Shaping a nanobody against a DUF1433 protein

How does a binder grip a surface that offers few large side chains to hold? This site on a DUF1433 domain-containing protein from Bacillota is built on strands rich in glycine and serine, bordered by loops and a helical stretch that mix charged and nonpolar residues. A binder must fit closely while compensating for the water it strips from polar groups.

The target sequence is: MNTNSDNYDEGTIKKAKETVESYIRNNYQNIKAVEFEDGDFSSPMGGLMIEGTVNGKAGFSADIDDKTFQVGSFGEKKGFPELKEECKEKICDY

The starting nanobody sequence is: EVQLVESGGGLVQPGGSLTLSCAASGFNSSHYAMAWYRQAPGKKRELVAGIDPRGMTKYMDSVKGRFTISRDNAKNSVYLQMNSLRAEDTAVYYCAAGYFFLPGFDDSDNYWGQGTLVTVSS

Modelled complex:
């Protein structure tokens, strides 16, 4: 299926993935590895949709603003590591 | 203990207004997207409005221009201002915290309030 004007270039996708990895590593405990899935990076909400796993098993998905590269919604699937203690009261810088 | 507590529901005439409030406790809501859902009798629960940690908002088409979602992270609370109410807006309104619009998640993955009834009747 063709996605219209929502296709993103490789540089934008790379920056979105780097941002998501930074968000995960700065906010969550015990992150050994972050892997990303290939796929359609278009979001119905506008911006990028990034999916992946941490530590070879725990899934996530994230919505990233394609202009500011701020993480919007972030979803933790079963078994995802816990937030760092200092990040429970605030979103830590990433 | 994680809780979401809705308030502000009631009986109102068509064209009227109500403000719904949702107070979160036992967790910091600023990490989550927050949303209002509603369910009318015999109907499926439907997303009304959502607001993400960035402050970006989304609305179902039938409430755009009439309803406004907002959040106050300092009070760990989210609000729904409902204006120009119609009979079709009659429903139990639920506050939710979680993973809206993300693939691989469904309603059971969210934290839910117990709901507040809004009745729009002449």
């Amino acid at each position: 299926m063709n996605t219209n004007s929502d296709n993103y270039d490789e540089g934008t996708i790379k920056k979105a993935k780097e941002t998501v990895e930074s968000y995960i590593r700065n906010n969550y405990q015990n992150i050994k590895a972050v892997e990303f899935e290939d796929g359609d990076f278009s979001s119905p909400m506008g911006g990028l949709m990034i999916e992946g796993t941490v530590n070879g098993k725990a899934g996530f998905s994230a919505d990233i603003d394609d202009k500011t590269f701020q993480v919007g919604s972030f979803g933790e699937k079963k078994g995802f590591p816990e937030l760092k203690e200092e990040c429970k009261e605030k979103i830590c810088d990433y | 203990e994680v809780q979401l507590v809705e308030s502000g529901g009631g009986l109102v005439q068509p064209g009227g207004s109500l403000t719904l409030s949702c107070a979160a406790s036992g967790f910091n809501s600023s990490h989550y997207a927050m949303a209002w859902y509603r369910q009318a009798p015999g109907k499926k629960r439907e997303l009304v409005a959502g607001i993400d940690p960035r402050g970006m908002t989304k609305y179902m088409d039938s409430v755009k221009g009439r309803f406004t979602i907002s959040r106050d992270n300092a009070k760990n609370s989210v609000y729904l201002q409902m204006n120009s109410l119609r009979a079709e807006d009659t429903a139990v309104y639920y506050c939710a915290a979680g993973y809206f619009f993300l693939p691989g998640f469904d309603d059971s993955d969210n934290y839910w309030g117990q709901g507040t009834l809004v009745t729009v009747s002449s």

Nothing here is measured; all structures and effects are predicted. Numbering is sequential along each chain, with no antibody scheme, and CDR1, CDR2 and CDR3 are the nanobody's binding loops. Every replacement is made in the binder and compared with the running best, initially the starting design, whose position on the target is uncertain.

Trial 1 changes histidine 31 to aspartate in CDR1 and leucine 102 to serine in CDR3, neither with known contacts. Is the pair expected to enhance or reduce affinity?

Result: Expected to reduce it. The variant has no reliable placement either, so contacts cannot explain the loss.

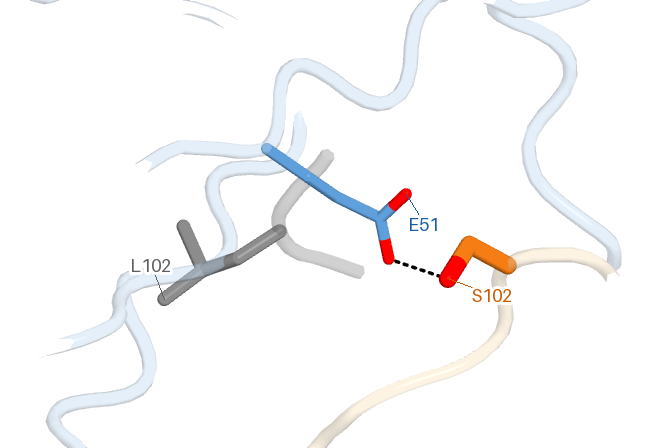
Leucine 102 to serine near target Glu51, with the old binder laid onto the new pose, the old side chain gray, the new one orange and the target blue. Throughout, dashed lines are the polar contacts of just the one model drawn; the text goes by what most predictions agree on, which may be fewer bonds.

Trial 2 changes only leucine 102 to histidine. Is this likely to damage the interface?

Result: Yes, predicted binding suffers. The pose stays uncertain, though the position may prefer a nonpolar side chain.

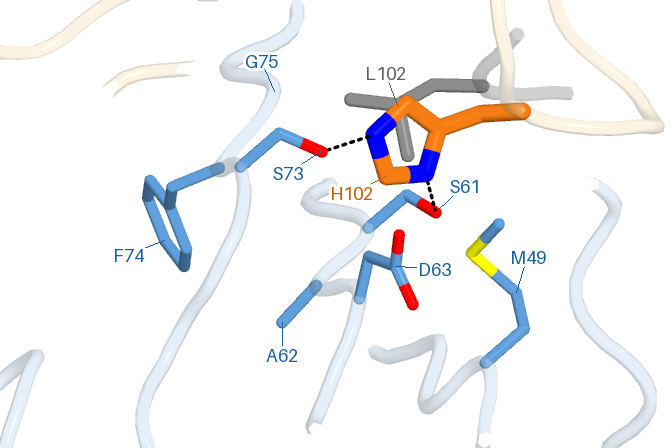
Leucine 102 to histidine, with target Ser61, Asp63, Ser73 and Phe74.

Trial 3 pairs histidine 31 to arginine with tyrosine 99 to asparagine in CDR3. Does the variant lose or gain predicted affinity?

Result: Neither, so the starting design stays. A credible pose does appear: binder Arg31 lies against target Leu83 and Ile91 and hydrogen-bonds to the backbone of Cys87 and Lys90, while binder Asn99 grazes target Phe74, Gly75 and Glu76. A gain at one position may offset a loss at the other.

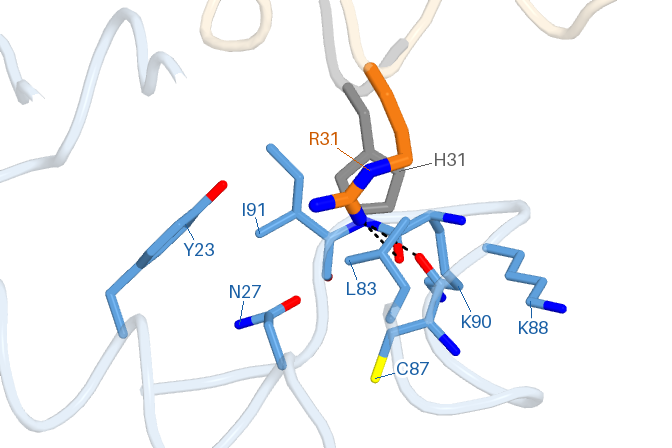
Histidine 31 to arginine, with target Leu83, Cys87, Lys90 and Ile91.

Trial 4 changes phenylalanine 105 to tyrosine, adding a hydroxyl in CDR3. Is this predicted to strengthen or weaken binding?

Result: Predicted to weaken it. Without a dependable pose, the cause is unclear.

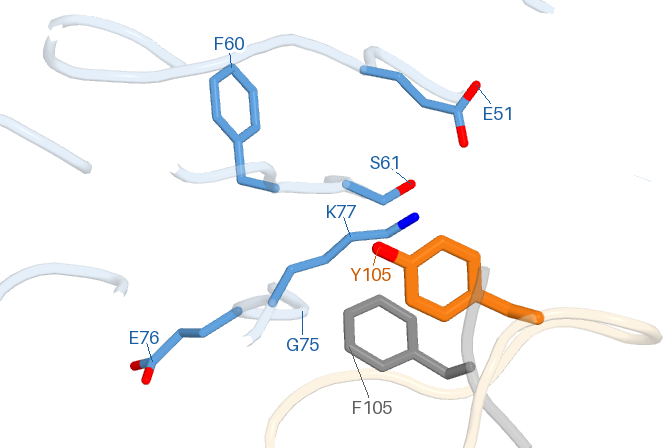
Phenylalanine 105 to tyrosine, with target Gly75, Glu76 and Lys77.

Trial 5 combines arginine 54 to histidine in CDR2 with phenylalanine 105 to tyrosine. Good or bad for predicted binding?

Result: Bad. The placement remains unresolved, and since binder Tyr105 is unfavorable alone, His54 cannot be singled out.

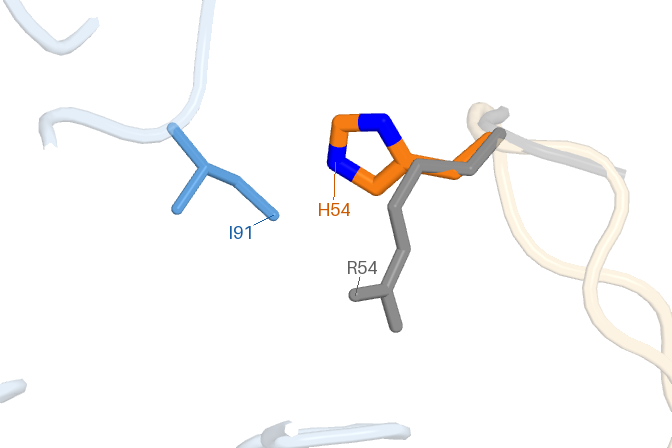
Arginine 54 to histidine near target Ile91, with the old binder overlaid on the new pose.

Trial 6 changes leucine 102 to tryptophan. Is the larger side chain expected to enhance or reduce affinity?

Result: Expected to reduce it. Bulk may be the problem, but no trustworthy contacts confirm this.

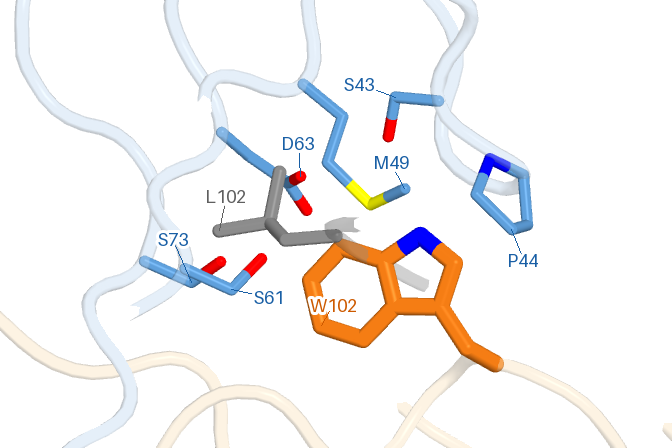
Leucine 102 to tryptophan near target Pro44, Met49 and Ser61, with the old binder overlaid on the new pose.

Trial 7 changes phenylalanine 100 to isoleucine and glycine 104 to threonine, both in CDR3. Does this damage the interface?

Result: Yes, binding is predicted to suffer. Branching close to the backbone could restrict the loop, although the pose is too uncertain to tell.

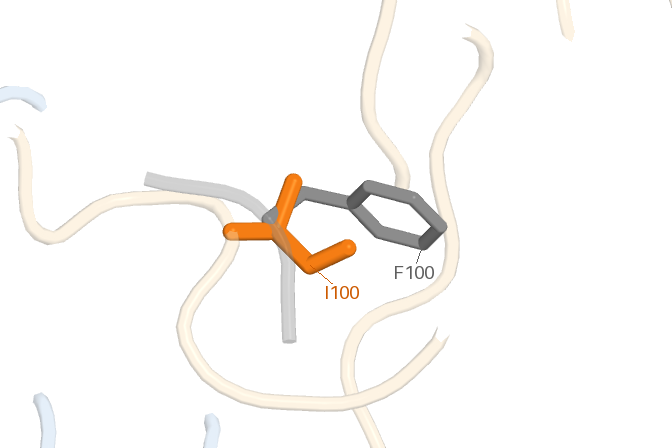
Phenylalanine 100 to isoleucine, with no target residue close enough to draw.

Trial 8 changes serine 30 to valine in CDR1, again with no known contacts beforehand. Is affinity predicted to fall or rise?

Result: Predicted to rise greatly, making this the running best. The nanobody now has a well-defined pose, with its Val30 against target Glu89 and Lys90. Valine probably suits the hydrocarbon portions of these charged residues better than serine does.

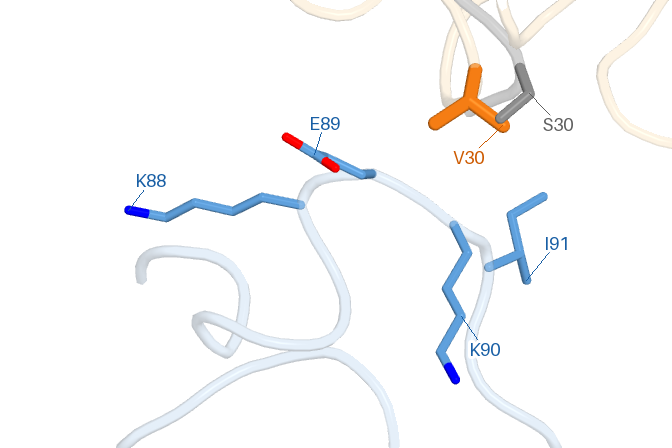
Serine 30 to valine, with target Lys88, Glu89, Lys90 and Ile91.

Trial 9 changes leucine 102 to tryptophan and proline 103 to isoleucine. In the running best, Leu102 covers target Ser61, Ala62, Ser73 and Phe74. Binder Pro103 rests on target Met49 and Ser61, with a backbone hydrogen bond to the latter. Is the pair predicted to strengthen or weaken binding?

Result: Predicted to weaken it greatly, and the pose becomes uncertain again. Tryptophan may crowd the strands, and losing proline may loosen the loop.

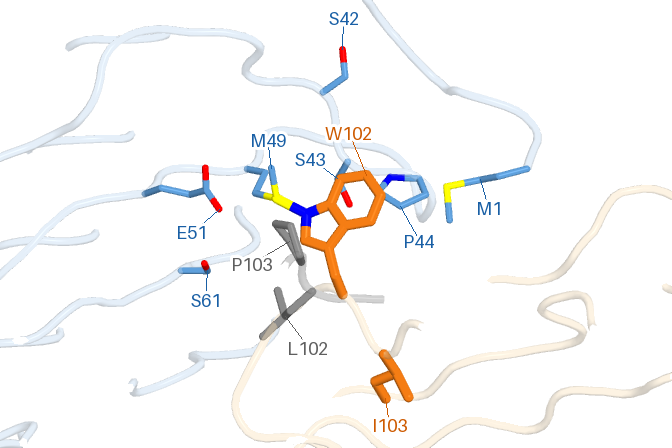
Leucine 102 to tryptophan and proline 103 to isoleucine, with target Pro44, Met49 and Ser61.

Trial 10 changes alanine 33 to aspartate in CDR1 and methionine 56 to arginine in CDR2. The alanine only brushes target Ser73, and the methionine has no consistent partner. Good or bad for predicted binding?

Result: Very good, and both replacements carry forward. Binder Asp33 hydrogen-bonds to target Ser73, binder Arg56 forms a salt bridge with target Asp63, and binder Gly104 gains a backbone hydrogen bond to target Lys77. Binder Arg54 gives up its bridge to target Asp63 and its bond to the Gln70 backbone. The new polar pairings plausibly outweigh those losses, but neither replacement can take sole credit.

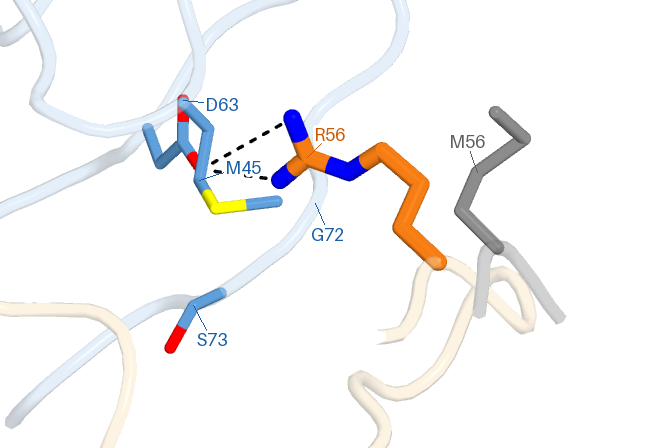
Methionine 56 to arginine, with target Met45, Asp63, Gly72 and Ser73.

Trial 11 changes aspartate 33 to tyrosine and phenylalanine 101 to valine. The aspartate bonds to target Ser73, and the CDR3 phenylalanine lies on target Met45. Is the pair expected to enhance or reduce affinity?

Result: Expected to reduce it sharply. Tyrosine only grazes target Ser73, while valine still meets Met45. The lost hydrogen bond, the smaller nonpolar surface at binder position 101, or both could be responsible.

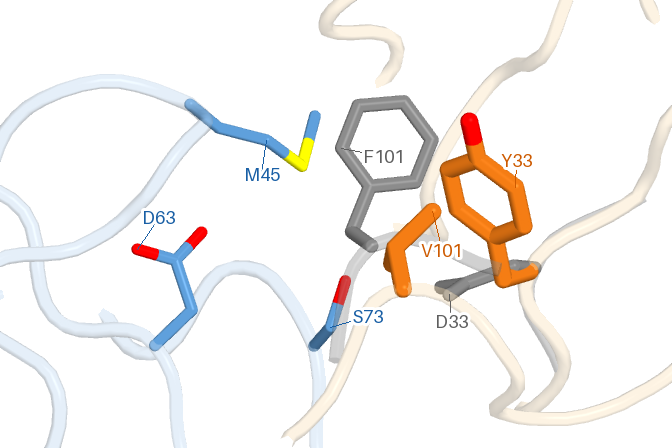
Phenylalanine 101 to valine and aspartate 33 to tyrosine, with target Met45, Asp63 and Ser73.

Trial 12 changes proline 53 to alanine in CDR2, where proline lightly touches target Gly72, Ser73 and Ile91. Does this harm the interface?

Result: Yes, predicted binding suffers. Yet binder Ala53 gains a backbone-to-backbone hydrogen bond with target Gly72, and binder Val30 reaches target Ile91. These contacts do not explain the loss; proline's rigidity may matter.

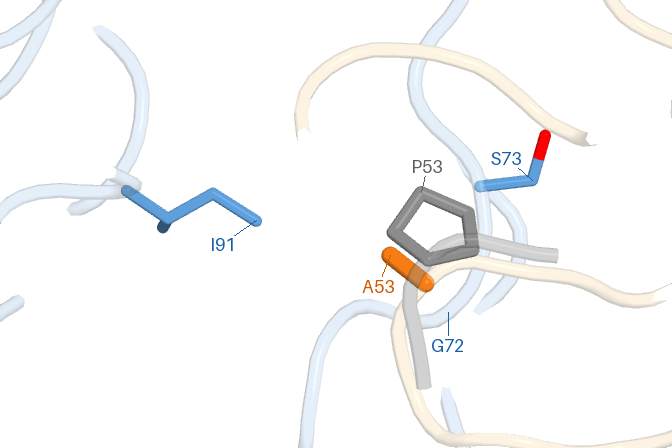
Proline 53 to alanine, with target Gly72, Ser73 and Ile91.

Trial 13 changes asparagine 28 to tyrosine in CDR1 and aspartate 52 to asparagine in CDR2. Binder Asn28 rests against target Glu89, and binder Asp52 against target Gly72, near the likewise negative Asp63. Does the variant lose or gain predicted affinity?

Result: It gains, becoming the running best. Binder Tyr28 lies along target Lys88 and Glu89 and hydrogen-bonds to the glutamate, while binder Asn52 skims target Gly72 and Ser73. Binder Val30 reaches target Ile91, and binder His31 and Arg56 bond to the target backbone at Lys88 and Met45, respectively. Broader packing and relief of charge repulsion may both help, despite lost salt bridges from binder Arg54 to target Asp65 and binder Arg56 to target Asp63.

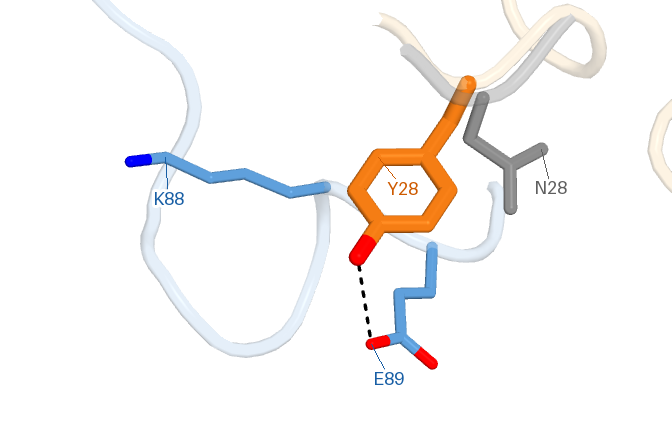
Asparagine 28 to tyrosine, with target Lys88 and Glu89.

Trial 14 changes tyrosine 28 to threonine and leucine 102 to isoleucine. The tyrosine engages target Lys88 and Glu89, and the leucine spans target Ser61, Ala62, Asp63, Ser73 and Phe74. Is binding predicted to strengthen or weaken?

Result: Predicted to weaken. Threonine keeps only the packing against target Glu89, and binder His31 loses its bond to the target's Lys88 backbone. Isoleucine trades target Ala62 and Asp63 for Met49. Either change in fit could account for the decline.

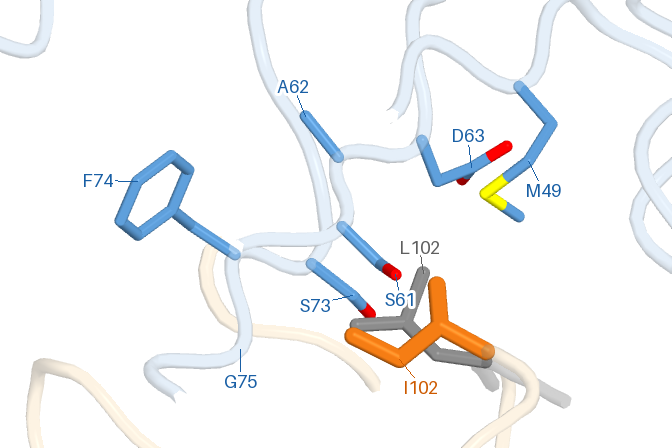
Leucine 102 to isoleucine, with target Met49, Ser61, Ser73 and Phe74.

Trial 15 changes leucine 102 to asparagine, over the same strands. Good or bad for predicted binding?

Result: Bad. Asparagine hydrogen-bonds to target Ser61 and Ser73 but sits snugly against Ser61 alone. The bonds apparently do not repay the lost nonpolar coverage and the cost of removing water from an amide.

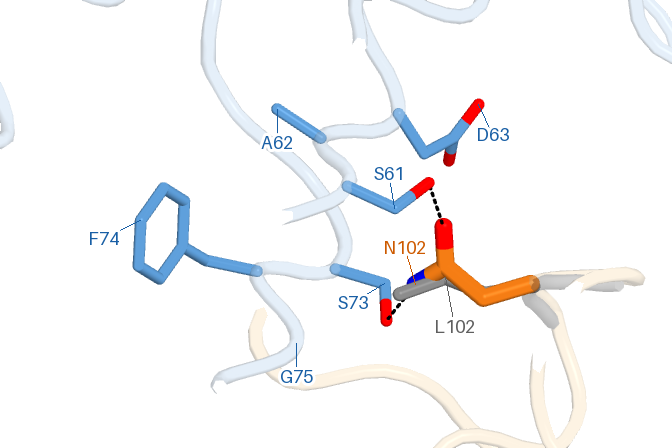
Leucine 102 to asparagine, with target Ser61, Ala62, Ser73 and Phe74.

Trial 16 changes asparagine 52 to serine, at a position just touching target Gly72 and Ser73. Is this expected to enhance or reduce affinity?

Result: Expected to reduce it. Serine makes the same light contacts, but binder Arg54 no longer rests on target Gly72, so the effect may be indirect. Binder Arg56 regains its salt bridge with target Asp63, which seems insufficient to compensate.

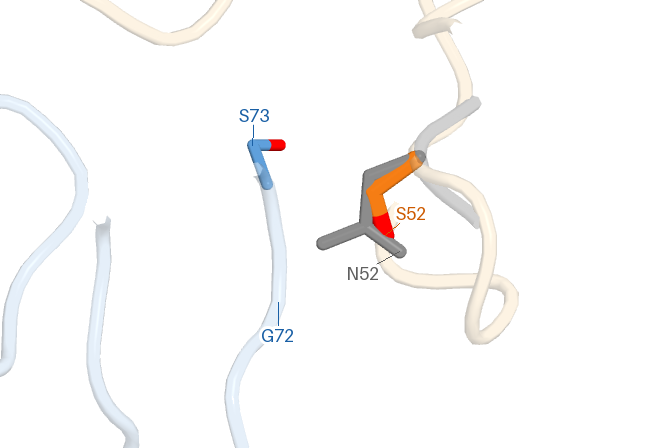
Asparagine 52 to serine, with target Gly72 and Ser73.

Trial 17 changes histidine 31 to isoleucine and asparagine 52 to glutamine. The histidine lies on target Leu83 and Ile91 and bonds to the backbone of Cys87 and Lys88; the asparagine skims target Gly72 and Ser73. Does the pair damage the interface?

Result: Yes, predicted binding suffers badly. Isoleucine retains only target Leu83, although glutamine bonds to target Asp63 and Ser73 and presses on Gly72. Binder Val30, Arg54 and Gly104 also lose contacts. Isoleucine's inability to make side-chain hydrogen bonds is a plausible cause, but the longer glutamine may also displace its neighbors.

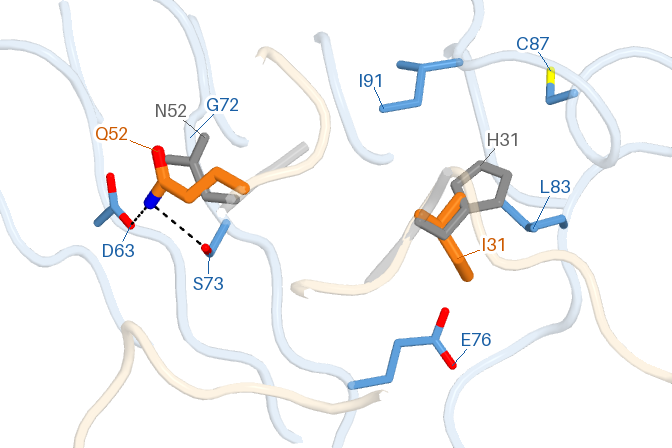
Histidine 31 to isoleucine and asparagine 52 to glutamine, with target Asp63, Ser73, Leu83 and Ile91.

Trial 18 changes aspartate 33 to serine and tyrosine 99 to proline. The aspartate bonds to target Ser73, and the tyrosine covers target Phe74 and Gly75. Does the variant lose or gain predicted affinity?

Result: It loses a great deal. Serine keeps the hydrogen bond, but proline scarcely reaches target Gly75, and binder Arg54 and Gly104 lose contacts while Pro53 and Arg56 gain some. Removing the aromatic ring or distorting CDR3 may be responsible, though the lost charge at binder position 33 could contribute.

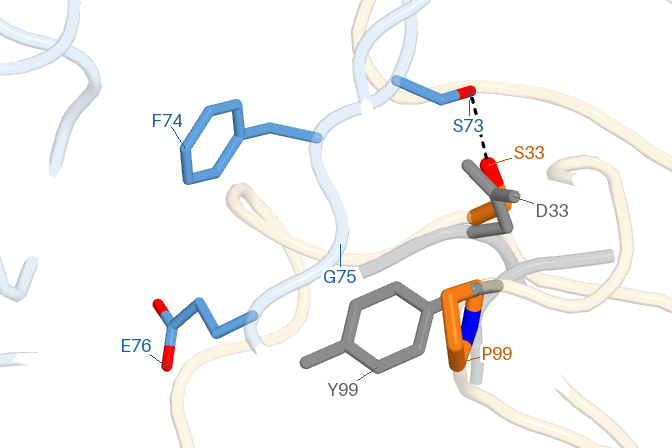
Tyrosine 99 to proline and aspartate 33 to serine, with target Ser73, Phe74, Gly75 and Glu76.

The best design overall is the trial 13 variant, which differs from the start by carrying Tyr28, Val30, Asp33, Asn52 and Arg56. It is predicted to bind far better, with a confidently modelled interface.

Its sequence is: EVQLVESGGGLVQPGGSLTLSCAASGFYSVHYDMAWYRQAPGKKRELVAGINPRGRTKYMDSVKGRFTISRDNAKNSVYLQMNSLRAEDTAVYYCAAGYFFLPGFDDSDNYWGQGTLVTVSS

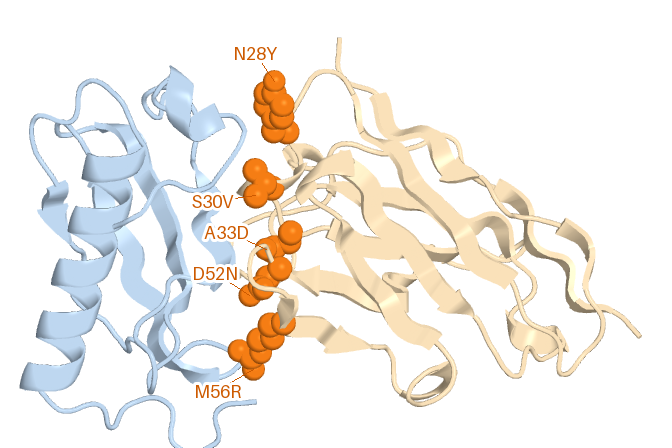
The whole final complex, with the target pale blue, the binder pale orange and side chains that differ from the start as orange spheres.

What does this target want from a binder? Over its strands and adjoining loops, the predictions favor nonpolar and aromatic coverage from CDR3. Binder Leu102 spans target Ser61 to Asp63, Ser73 and Phe74, while binder Tyr99 and Phe105 cover target Phe74 through Lys77. Binder Phe101 meets target Met45, binder Pro103 meets target Pro44 and Met49, and binder Gly104 makes a backbone bond to target Lys77.

Around target Leu83 and Cys87 to Ile91, they favor a CDR1 with a compact nonpolar residue at 30, the clearest single gain, and side chains that both pack and hydrogen-bond at 28 and 31. Near target Asp63 and Ser73, they favor a binder with a hydrogen-bond acceptor at 33 and a short neutral amide at 52, with arginines at 54 and 56 reaching target Gln70 and Met45. Several of these preferences rest on paired replacements.

The predictions argue against polar or bulky residues at binder position 102, a hydroxyl on Phe105, and removing Pro53 or, less certainly, the aromatic rings of CDR3. They also caution against trading close packing for extra hydrogen bonds or salt bridges.